# A nanobody against PagP from Aquitalea

The surface that the binder covered was a patch where a helix met several strands and their connecting loops, with many charged and polar side chains. It belonged to the lipid IV(A) palmitoyltransferase PagP from Aquitalea, and the binder was a nanobody of 124 residues. Every structure here was predicted, and every verdict on binding was computed from those models rather than measured.

The target: MSAYTRFTTTLVLGSALSCLLSSPARADSWLETASNEVQHVWNDGTLDAYLPLNTYHMRWAYTKEKIAEFNENPWGFGLGRSLRDDNDNWHALYAMAFLDSHKKVEPIAGYAYTHPFVRLGEWRAEIGYTAFITSRTDTLHSFPFPGVLPLVGISYGNLTINSTYIPGGKGNGNVLFTFAHYHF

The starting nanobody: QVQLQQSGGGLVQAGGSLRLSCAASGRTFGIPRVGWFRQAPGKEREFVGGIYKSGSYTTYADSVRGRFTISRDDAKATVYLQMNSLKPEDTAVYYCATRDGSDTNLRSPGPDIWGQGTQVTVSS

A model of the two together, with the target as the first chain:
């Protein structure tokens, strides 16, 4: 989890950033679009509260001894602002702090976007992504680094449970992080 | 609770302009989204456009984009629908609407607080 989780997260971030920077003519347009989106969510959204629920280390990727050493209770909380657009897509800005797999505090702040691919009454099944900056005590001497991860979730009214999967290889990554949020 | 009081409307010739007003009471500011809807005779009610609480972000149905403009005056707690280049097919009862609470999606499941409606008739 420790060094390999850092390495896996860094590779995902590096690849995404490299693709964006390799298209300079579109970079100015994307920066303006991103700035407009951040301002839209901040100015037009309303408050959310976040509660980390679980960090699940895939049992096929780790020995029982390794699993016993990990913290799977990510105590913490977060706050943010979010809105729904005309297609019921969720747009959010958030900041959260929680205990990582080694009981060290991991602050994170970012943007999230999810699309409801199933809607039934107040229920939604959603899929999307989060783009964020985080800091870990075991990574770059706590220097902040960016990341992008997929999101899935189930919502009922203003309550949502999201999960994200952090991919990896044998002995690293392959972690499912689950959190809840409520929209005020 | 929020109440929406509409004004404006009437009869206008094709190509003309008309401005509808939607005044909120009971909750003067902070309504996250206000939308405009219309219902022509024999047709289902359709979304016309909406405005978020900052006033800087508006969305419009394709049929009215470029002709209709939504704005808000926070001092008067009022949202406006400016309709230009009106066509006979714009004839409908127009409603402003919102949802109670913080949900900003007004298209599904739709608003739960409605204005009383304003008739707009565009003659050829």
């Amino acid at each position: 989890m420790s060094a390999y989780t850092r390495f896996t997260t860094t590779l995902v971030l590096g690849s995404a950033l490299s693709c964006l920077l390799s298209s300079p003519a579109r970079a100015d347009s994307w920066l303006e679009t991103a700035s407009n989106e951040v301002q839209h969510v901040w100015n037009d959204g309303t408050l959310d509260a976040y509660l980390p629920l679980n960090t699940y280390h895939m049992r096929w990727a780790y020995t029982k001894e390794k699993i016993a050493e990990f913290n799977e209770n990510p105590w913490g909380f977060g706050l943010g602002r979010s809105l729904r657009d005309d297609n019921d897509n969720w747009h959010a800005l958030y900041a959260m702090a929680f205990l990582d797999s080694h009981k060290k505090v991991e602050p994170i702040a970012g943007y999230a976007y999810t699309h409801p691919f199933v809607r039934l009454g107040e229920w939604r099944a959603e899929i999307g992504y989060t783009a964020f900056i985080t800091s870990r005590t075991d990574t770059l001497h706590s220097f902040p680094f960016p990341g992008v991860l997929p999101l899935v979730g189930i919502s009922y009214g203003n309550l949502t449970i999201n999960s994200t999967y952090i991919p990896g290889g044998k002995g690293n990554g392959n972690v499912l992080f689950t959190f809840a949020h409520y929209h005020f | 609770q929020v109440q929406l009081q509409q004004s404006g409307g009437g009869l206008v010739q094709a190509g003309g302009s008309l401005r509808l007003s939607c005044a909120a009471s009971g909750r003067t500011f902070g309504i996250p989204r206000v939308g405009w809807f219309r219902q022509a005779p024999g047709k289902e009610r359709e979304f016309v456009g909406g405005i978020y609480k900052s006033g800087s972000y508006t969305t419009y149905a394709d049929s009215v984009r470029g002709r209709f403009t939504i704005s808000r005056d926070d001092a008067k707690a009022t949202v406006y629908l400016q309709m230009n280049s009106l066509k006979p097919e714009d004839t409908a009862v127009y409603y402003c609407a919102t949802r109670d609470g913080s949900d900003t999606n007004l298209r599904s499941p739709g608003p739960d607080i409605w204005g009383q409606g304003t008739q707009v008739t565009v003659s050829s």

Numbering ran sequentially along each chain, not by an antibody scheme. Every replacement was in the binder, and each mutant was built from, and compared with, the best design so far: the incumbent.

## Y52R and K53E

With Y52R and K53E in CDR2, the binder's hold was predicted to loosen sharply. Tyr52 had rested against the target's His40 and Asp44, while Lys53 had touched Asp44 and hydrogen-bonded to the backbone of the target's Gly45. Glutamate might have relieved the like-charge pairing of Lys53 with the target's Arg81, but it also risked repelling Asp44. The mutant could not be placed reliably.

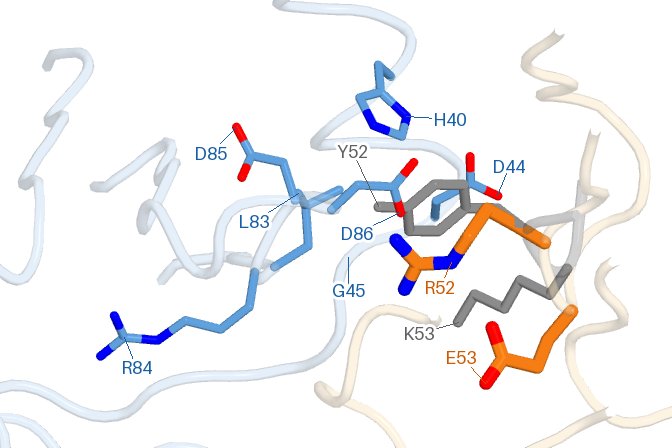
Y52R and K53E by the target's His40, Asp44 and Gly45, with old side chains in gray, new ones in orange and target residues in blue. These views use one predicted model apiece and draw its polar contacts as dashes; a bond that most other predictions lack is treated as absent in the text.

## S56K, D103E and P109Q

The combination of S56K, D103E and P109Q was predicted to help binding, and it became the incumbent. Position 56 in CDR2 had no steady contact before or after. In CDR3, Asp103 had grazed the target's Arg84, whereas Glu103 lay near the like-charged Asp88; Gln109 newly brushed Asp88 and Arg124.

Elsewhere, the binder's Tyr57 gained a hydrogen bond to the target's Asn36 backbone, and Thr104 and Asn105 settled against the target's Leu83 and Arg84, respectively. The benefit may therefore have been indirect.

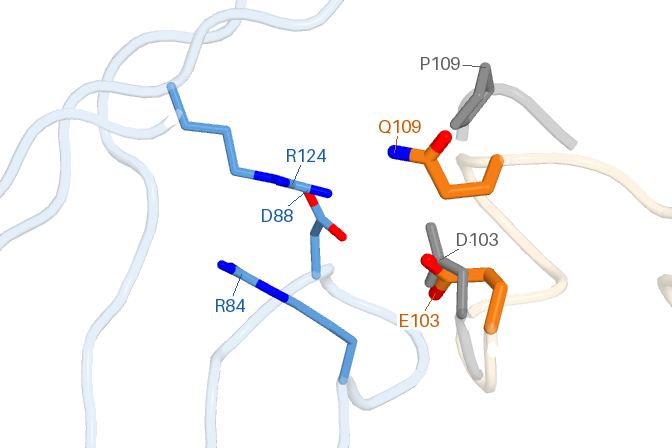
D103E and P109Q with the target's Arg84, Asp88 and Arg124.

## K53H and Y57V

Applied to the incumbent, K53H and Y57V strongly disfavored predicted binding. Tyr57 had lain against the target's His40 and bonded to the Asn36 backbone; valine offered neither its ring nor its hydroxyl. Histidine lacked the reach and dependable charge of Lys53 beside the target's Asp44. No trustworthy complex emerged to separate these effects.

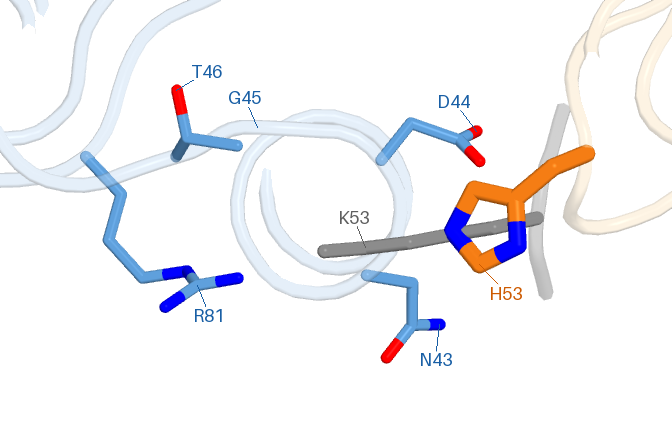
K53H near the target's Asp44, Gly45 and Arg81.

## S54D, N105L and R107K

The mutant carrying S54D, N105L and R107K stood far below the incumbent in predicted binding. Ser54 had hydrogen-bonded to the target's Asp44 through both backbone and side chain, so aspartate there probably set acid against acid. Leucine could not reproduce the bond from Asn105 to the target's Asp88, although lysine kept the charge that Arg107 had held against Asp86. The binder's placement became uncertain.

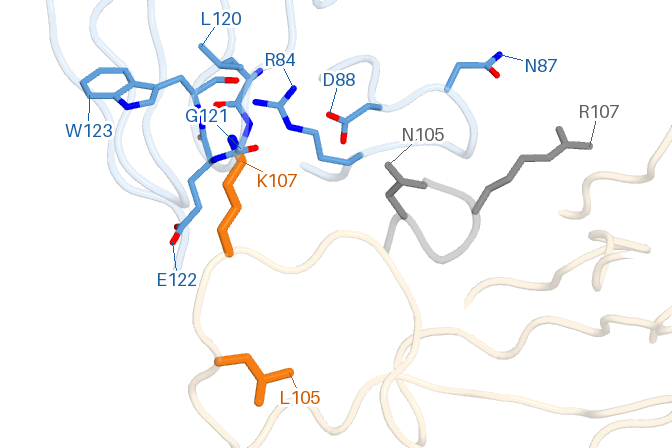
N105L and R107K, laid onto the earlier design's pose, with the target's Arg84, Asp88 and Glu122.

## R33N and N105H

With R33N and N105H, the modelled grip weakened. Arg33 in CDR1 had formed a salt bridge with the target's Asp86, which the shorter, neutral asparagine did not reach. His105 kept the bond to the target's Asp88 but lost touch with Asp85 and Asp86. The binder's Arg107 took up a salt bridge to Asp86, apparently without compensating, and its framework Phe47 lost contact with that aspartate.

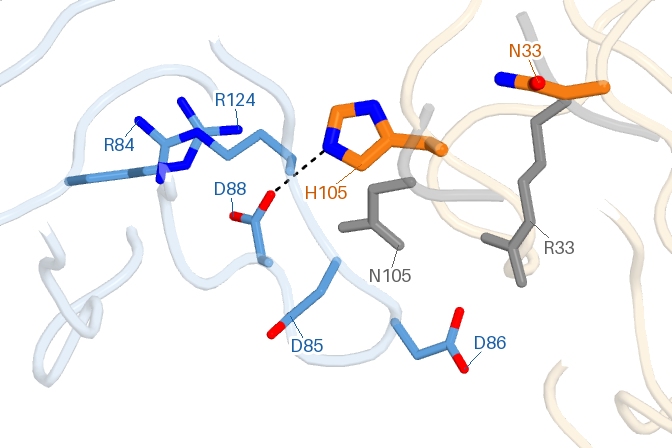
N105H and R33N around the target's Arg84, Asp86 and Asp88.

## Y52D and S54D

The Y52D and S54D changes were predicted to hurt binding badly. They exchanged the ring lying on the target's His40 and Asp44, and the serine bonding to Asp44, for carboxylates. Repulsion from that aspartate was a plausible cause, though no dependable structure was available to show it.

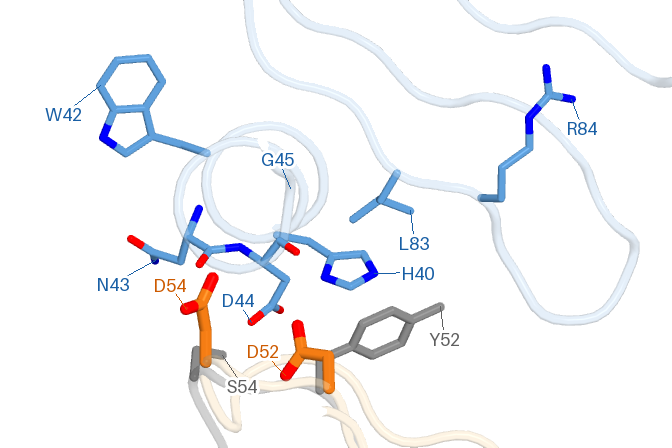
Y52D and S54D, laid onto the earlier design's pose, by the target's His40 and Asp44.

## T59K and R107Q

Introduced into the incumbent, T59K and R107Q disfavored binding in the model. Both positions faced the target's Asp86. Lys59 in CDR2 traded threonine's hydrogen bond and close fit for a salt bridge, while Gln107 kept arginine's contact and added a hydrogen bond. These looked attractive, but the binder's Phe47 lost its contact with Asp86, hinting that fit around this residue mattered as much as pairing its charge.

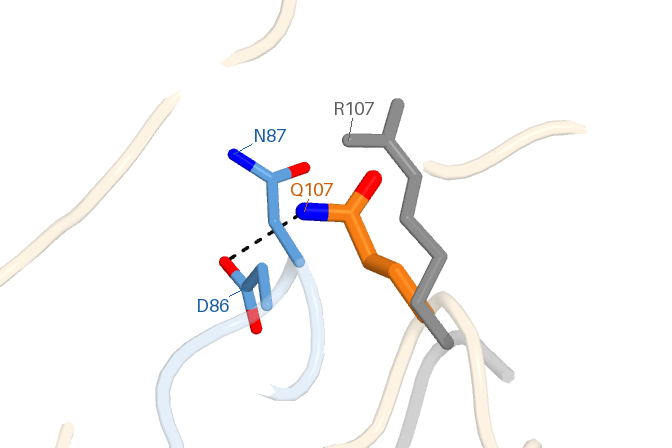
R107Q beside the target's Asp86 and Asn87.

## K53N, Y57T and E103K

The set K53N, Y57T and E103K was predicted to underperform the incumbent by a wide margin. Asn53 only skimmed the target's Asp44 and lost the Gly45 backbone bond. Thr57 hydrogen-bonded to the target's His40 but no longer reached Asn36. Lys103 removed the like-charge pairing with the target's Asp88, yet merely grazed Asn158, and the binder's Asn105 slipped off Asp85 and Asp86. Any electrostatic relief seemed outweighed by the lost contacts.

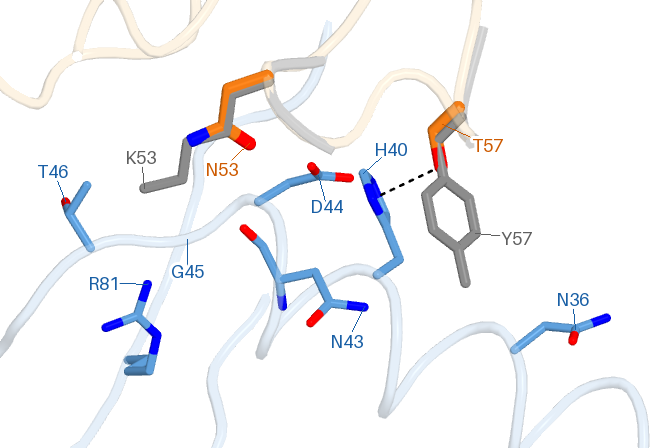
Y57T and K53N with the target's Asn36, His40, Asp44 and Gly45.

## Y57L and T59R

With Y57L and T59R, the computed hold fell away steeply. Leucine could not supply the hydrogen bond from Tyr57 to the target's Asn36. Arginine suited the charge of the target's Asp86 but, like lysine earlier, may have been too long for the place Thr59 filled. The prediction did not settle on a reliable arrangement.

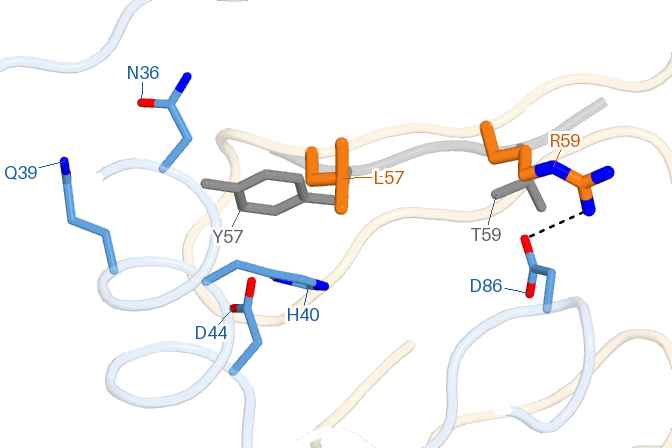
Y57L and T59R near the target's Asn36, His40 and Asp86.

## S54I and R107Y

Changing the binder by S54I and R107Y was expected to harm binding severely. Isoleucine put a branched hydrocarbon where serine's hydroxyl had met the target's Asp44, and tyrosine removed a positive charge beside Asp86. The complex was too uncertain to interpret, but position 54 had now fared poorly without an added acid, suggesting that serine itself mattered.

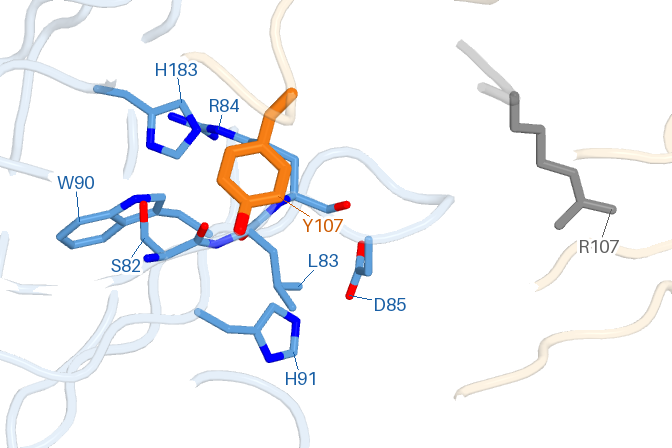
R107Y, laid onto the earlier design's pose, with the target's Leu83, Arg84 and Asp85.

## S102K and T104A

On the incumbent's background, S102K and T104A greatly disfavored predicted binding. Ser102 in CDR3 had nestled against the target's Thr46 and bonded to the backbone of its terminal Phe184; lysine only brushed Asn158, His183 and Phe184. Ala104 lost threonine's contact with the target's Leu83 and its bond to the Arg84 backbone. Small hydroxyl side chains seemed better suited to these exposed backbone groups.

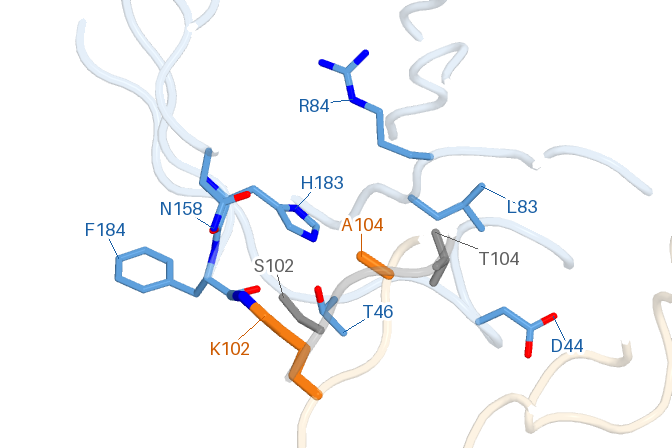
S102K and T104A with the target's Thr46, Leu83, Arg84 and Phe184.

## S102G and N105A

Compared with the incumbent, the S102G and N105A mutant was predicted to fall short. Gly102 lost the bond to the target's Phe184 and hardly reached Thr46. Ala105 still met the target's Arg84 but gave up Asp85, Asp86 and Asp88. The binder's Ser108 picked up a hydrogen bond to Asp88, which apparently did not repay the trimming of these polar side chains.

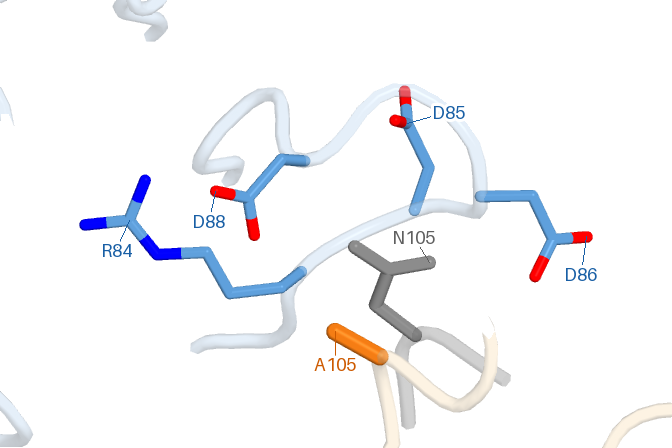
N105A beside the target's Arg84, Asp85, Asp86 and Asp88.

## R33W and S54R

With R33W and S54R, the predicted hold slackened drastically. Tryptophan could not form the salt bridge from Arg33 to the target's Asp86. Arginine at 54 complemented the charge of the target's Asp44 but, like the other replacements there, was larger than serine and may not have fitted. No convincing docked structure resulted.

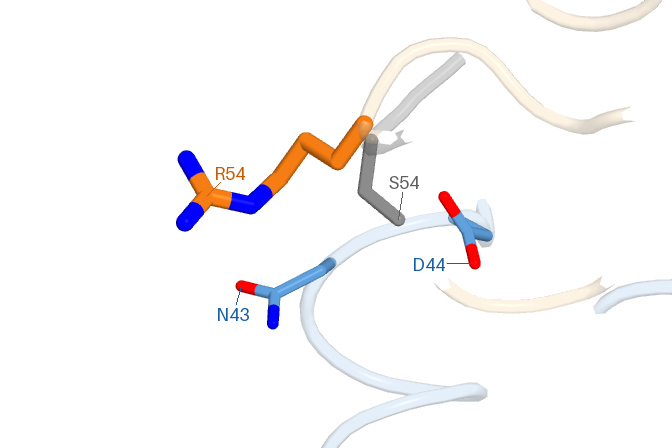
S54R, laid onto the earlier design's pose, by the target's Asn43 and Asp44.

## Y52N, Y57Q and S102Y

The Y52N, Y57Q and S102Y changes did great damage to computed binding. Amides replaced the rings that had lain on the target's His40, while a bulky ring replaced the serine between the target's Thr46 and Phe184. Polarity alone probably could not stand in for shape, though the binder's position was too doubtful to tell.

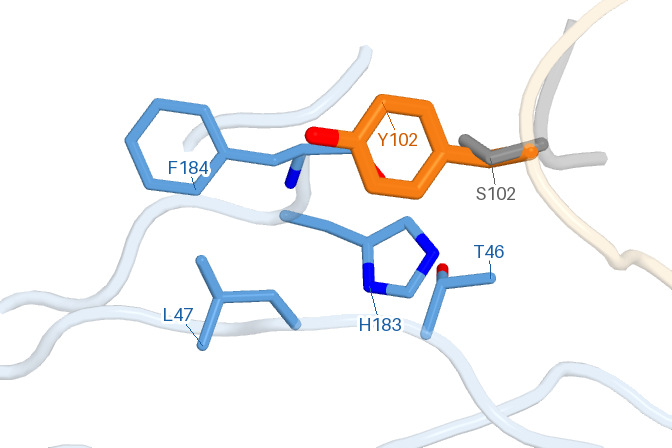
S102Y, laid onto the earlier design's pose, near the target's Thr46, His183 and Phe184.

## G101T and R107K

Applied to the incumbent, G101T and R107K favored predicted binding, and both were carried forward. Position 101 made no steady contact as glycine or threonine, and Lys107 leaned on the target's Asp86 as arginine had. The contacts did not explain the gain, though threonine might have stiffened CDR3. The earlier setback involving R107K now seemed more likely due to S54D or N105L.

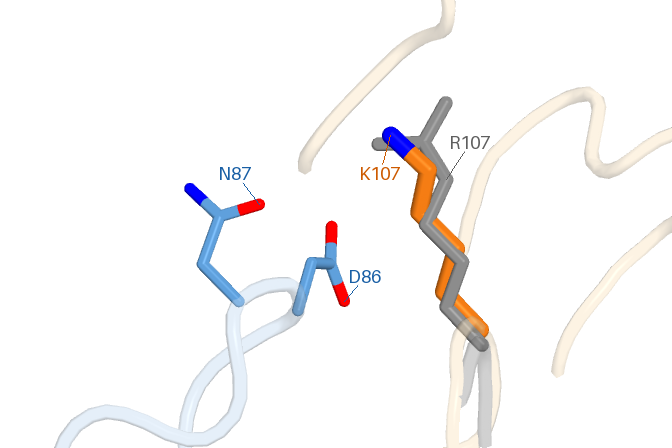
R107K beside the target's Asp86 and Asn87.

## P32Y and D112L

The pair P32Y and D112L was predicted to outperform the incumbent, and took its place. Pro32 in CDR1 had made no steady contact, whereas tyrosine reached the target's Thr46. Position 112 in CDR3 stayed clear of the target, although losing its negative charge may have suited this acidic patch. The binder's Glu103 came to rest on the target's Arg84, and Lys53 lost contact with Asp44. The new ring contact was a plausible contributor, but was never tested alone.

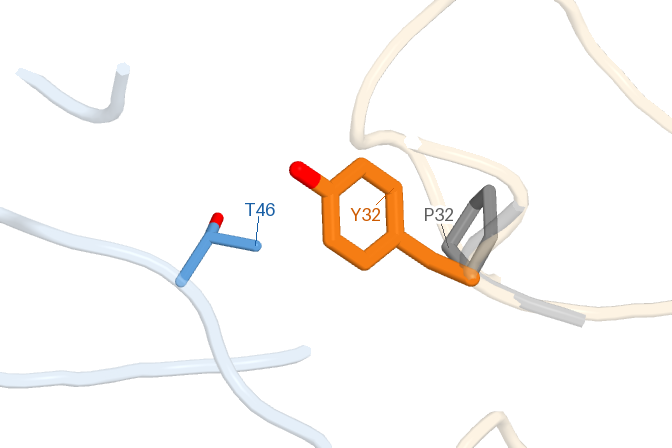
P32Y with the target's Thr46.

## Y52F and S102V

With Y52F and S102V, the modelled hold loosened. Phe52 kept the target's His40 and Asp44 and added Leu83. Val102 still touched the target's Thr46 but, lacking a hydroxyl, lost the Phe184 backbone bond, and the binder's Glu103 left Arg84. The missing bond was the more visible cost, although each replacement removed a hydroxyl and either could have mattered.

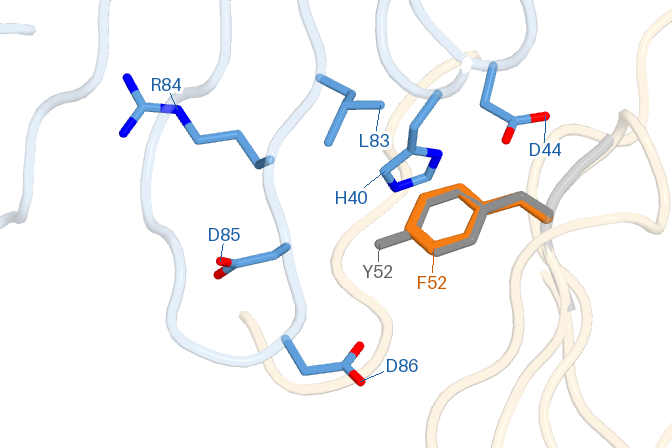
Y52F among the target's His40, Asp44, Leu83 and Arg84.

## Y52R, Y57A and N105F

The Y52R, Y57A and N105F changes were predicted to hurt binding heavily. They removed the rings on the target's His40, along with the bonds from Tyr57 to the Asn36 and His40 backbone. Phenylalanine also put a nonpolar ring where Asn105 had bonded to the target's Asp85 backbone and Asp88. Any of these losses might have explained why no credible complex was found.

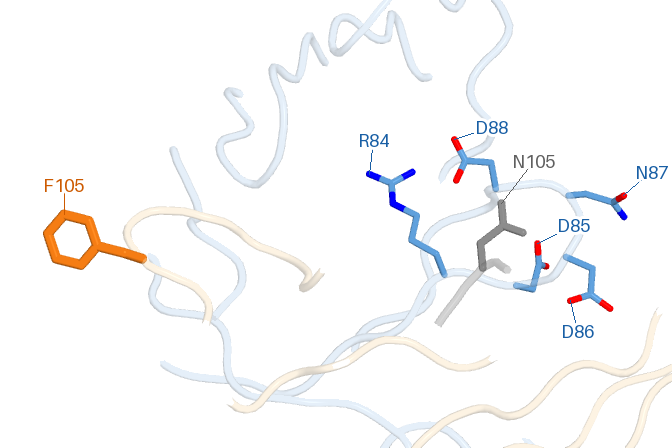
N105F, laid onto the earlier design's pose, with the target's Asp85, Asp86 and Asp88.

## The resulting design

The best design overall carried P32Y, S56K, G101T, D103E, R107K, P109Q and D112L. It was predicted to bind far better than the starting nanobody, through a confidently modelled interface.

Its sequence: QVQLQQSGGGLVQAGGSLRLSCAASGRTFGIYRVGWFRQAPGKEREFVGGIYKSGKYTTYADSVRGRFTISRDDAKATVYLQMNSLKPEDTAVYYCATRDTSETNLKSQGPLIWGQGTQVTVSS

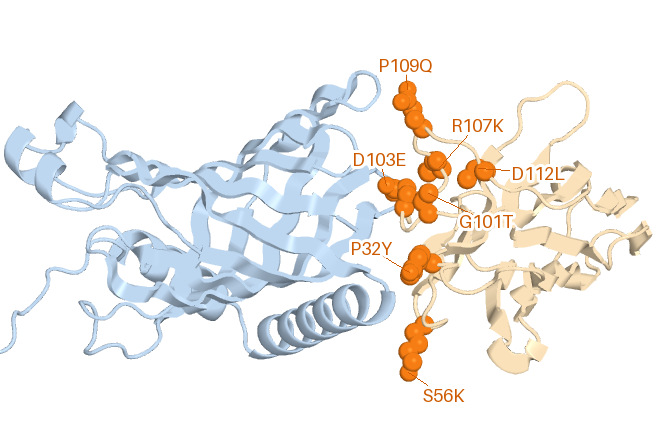
The final complex, with the target in pale blue, the binder in pale orange and the side chains that differ from the start as orange spheres.

## What this target wanted

Because replacements always came in groups, each preference was an inference. Against the target's helix, the predictions favored aromatic rings at binder positions 52 and 57, covering His40, and a small serine at 54 to hydrogen-bond with Asp44. Around the target's Asp86, they favored Arg33 for the salt bridge, a compact Thr59, and Phe47 and Lys107 alongside.

In CDR3, they favored small polar side chains: Ser102 for the target's Phe184 backbone, Thr104 for the Arg84 backbone, and Asn105 for Asp85 and Asp88. Tyr32 added contact with the target's Thr46.

The predictions disfavored acids near the target's Asp44, bulk at binder position 54, loss of the CDR2 rings or Lys53, and nonpolar replacements for hydrogen-bonding side chains. Simply adding positive charge opposite the aspartates did not pay. The predicted gains came from changes at the margins that left the central hydrogen bonds and aromatic contacts largely intact.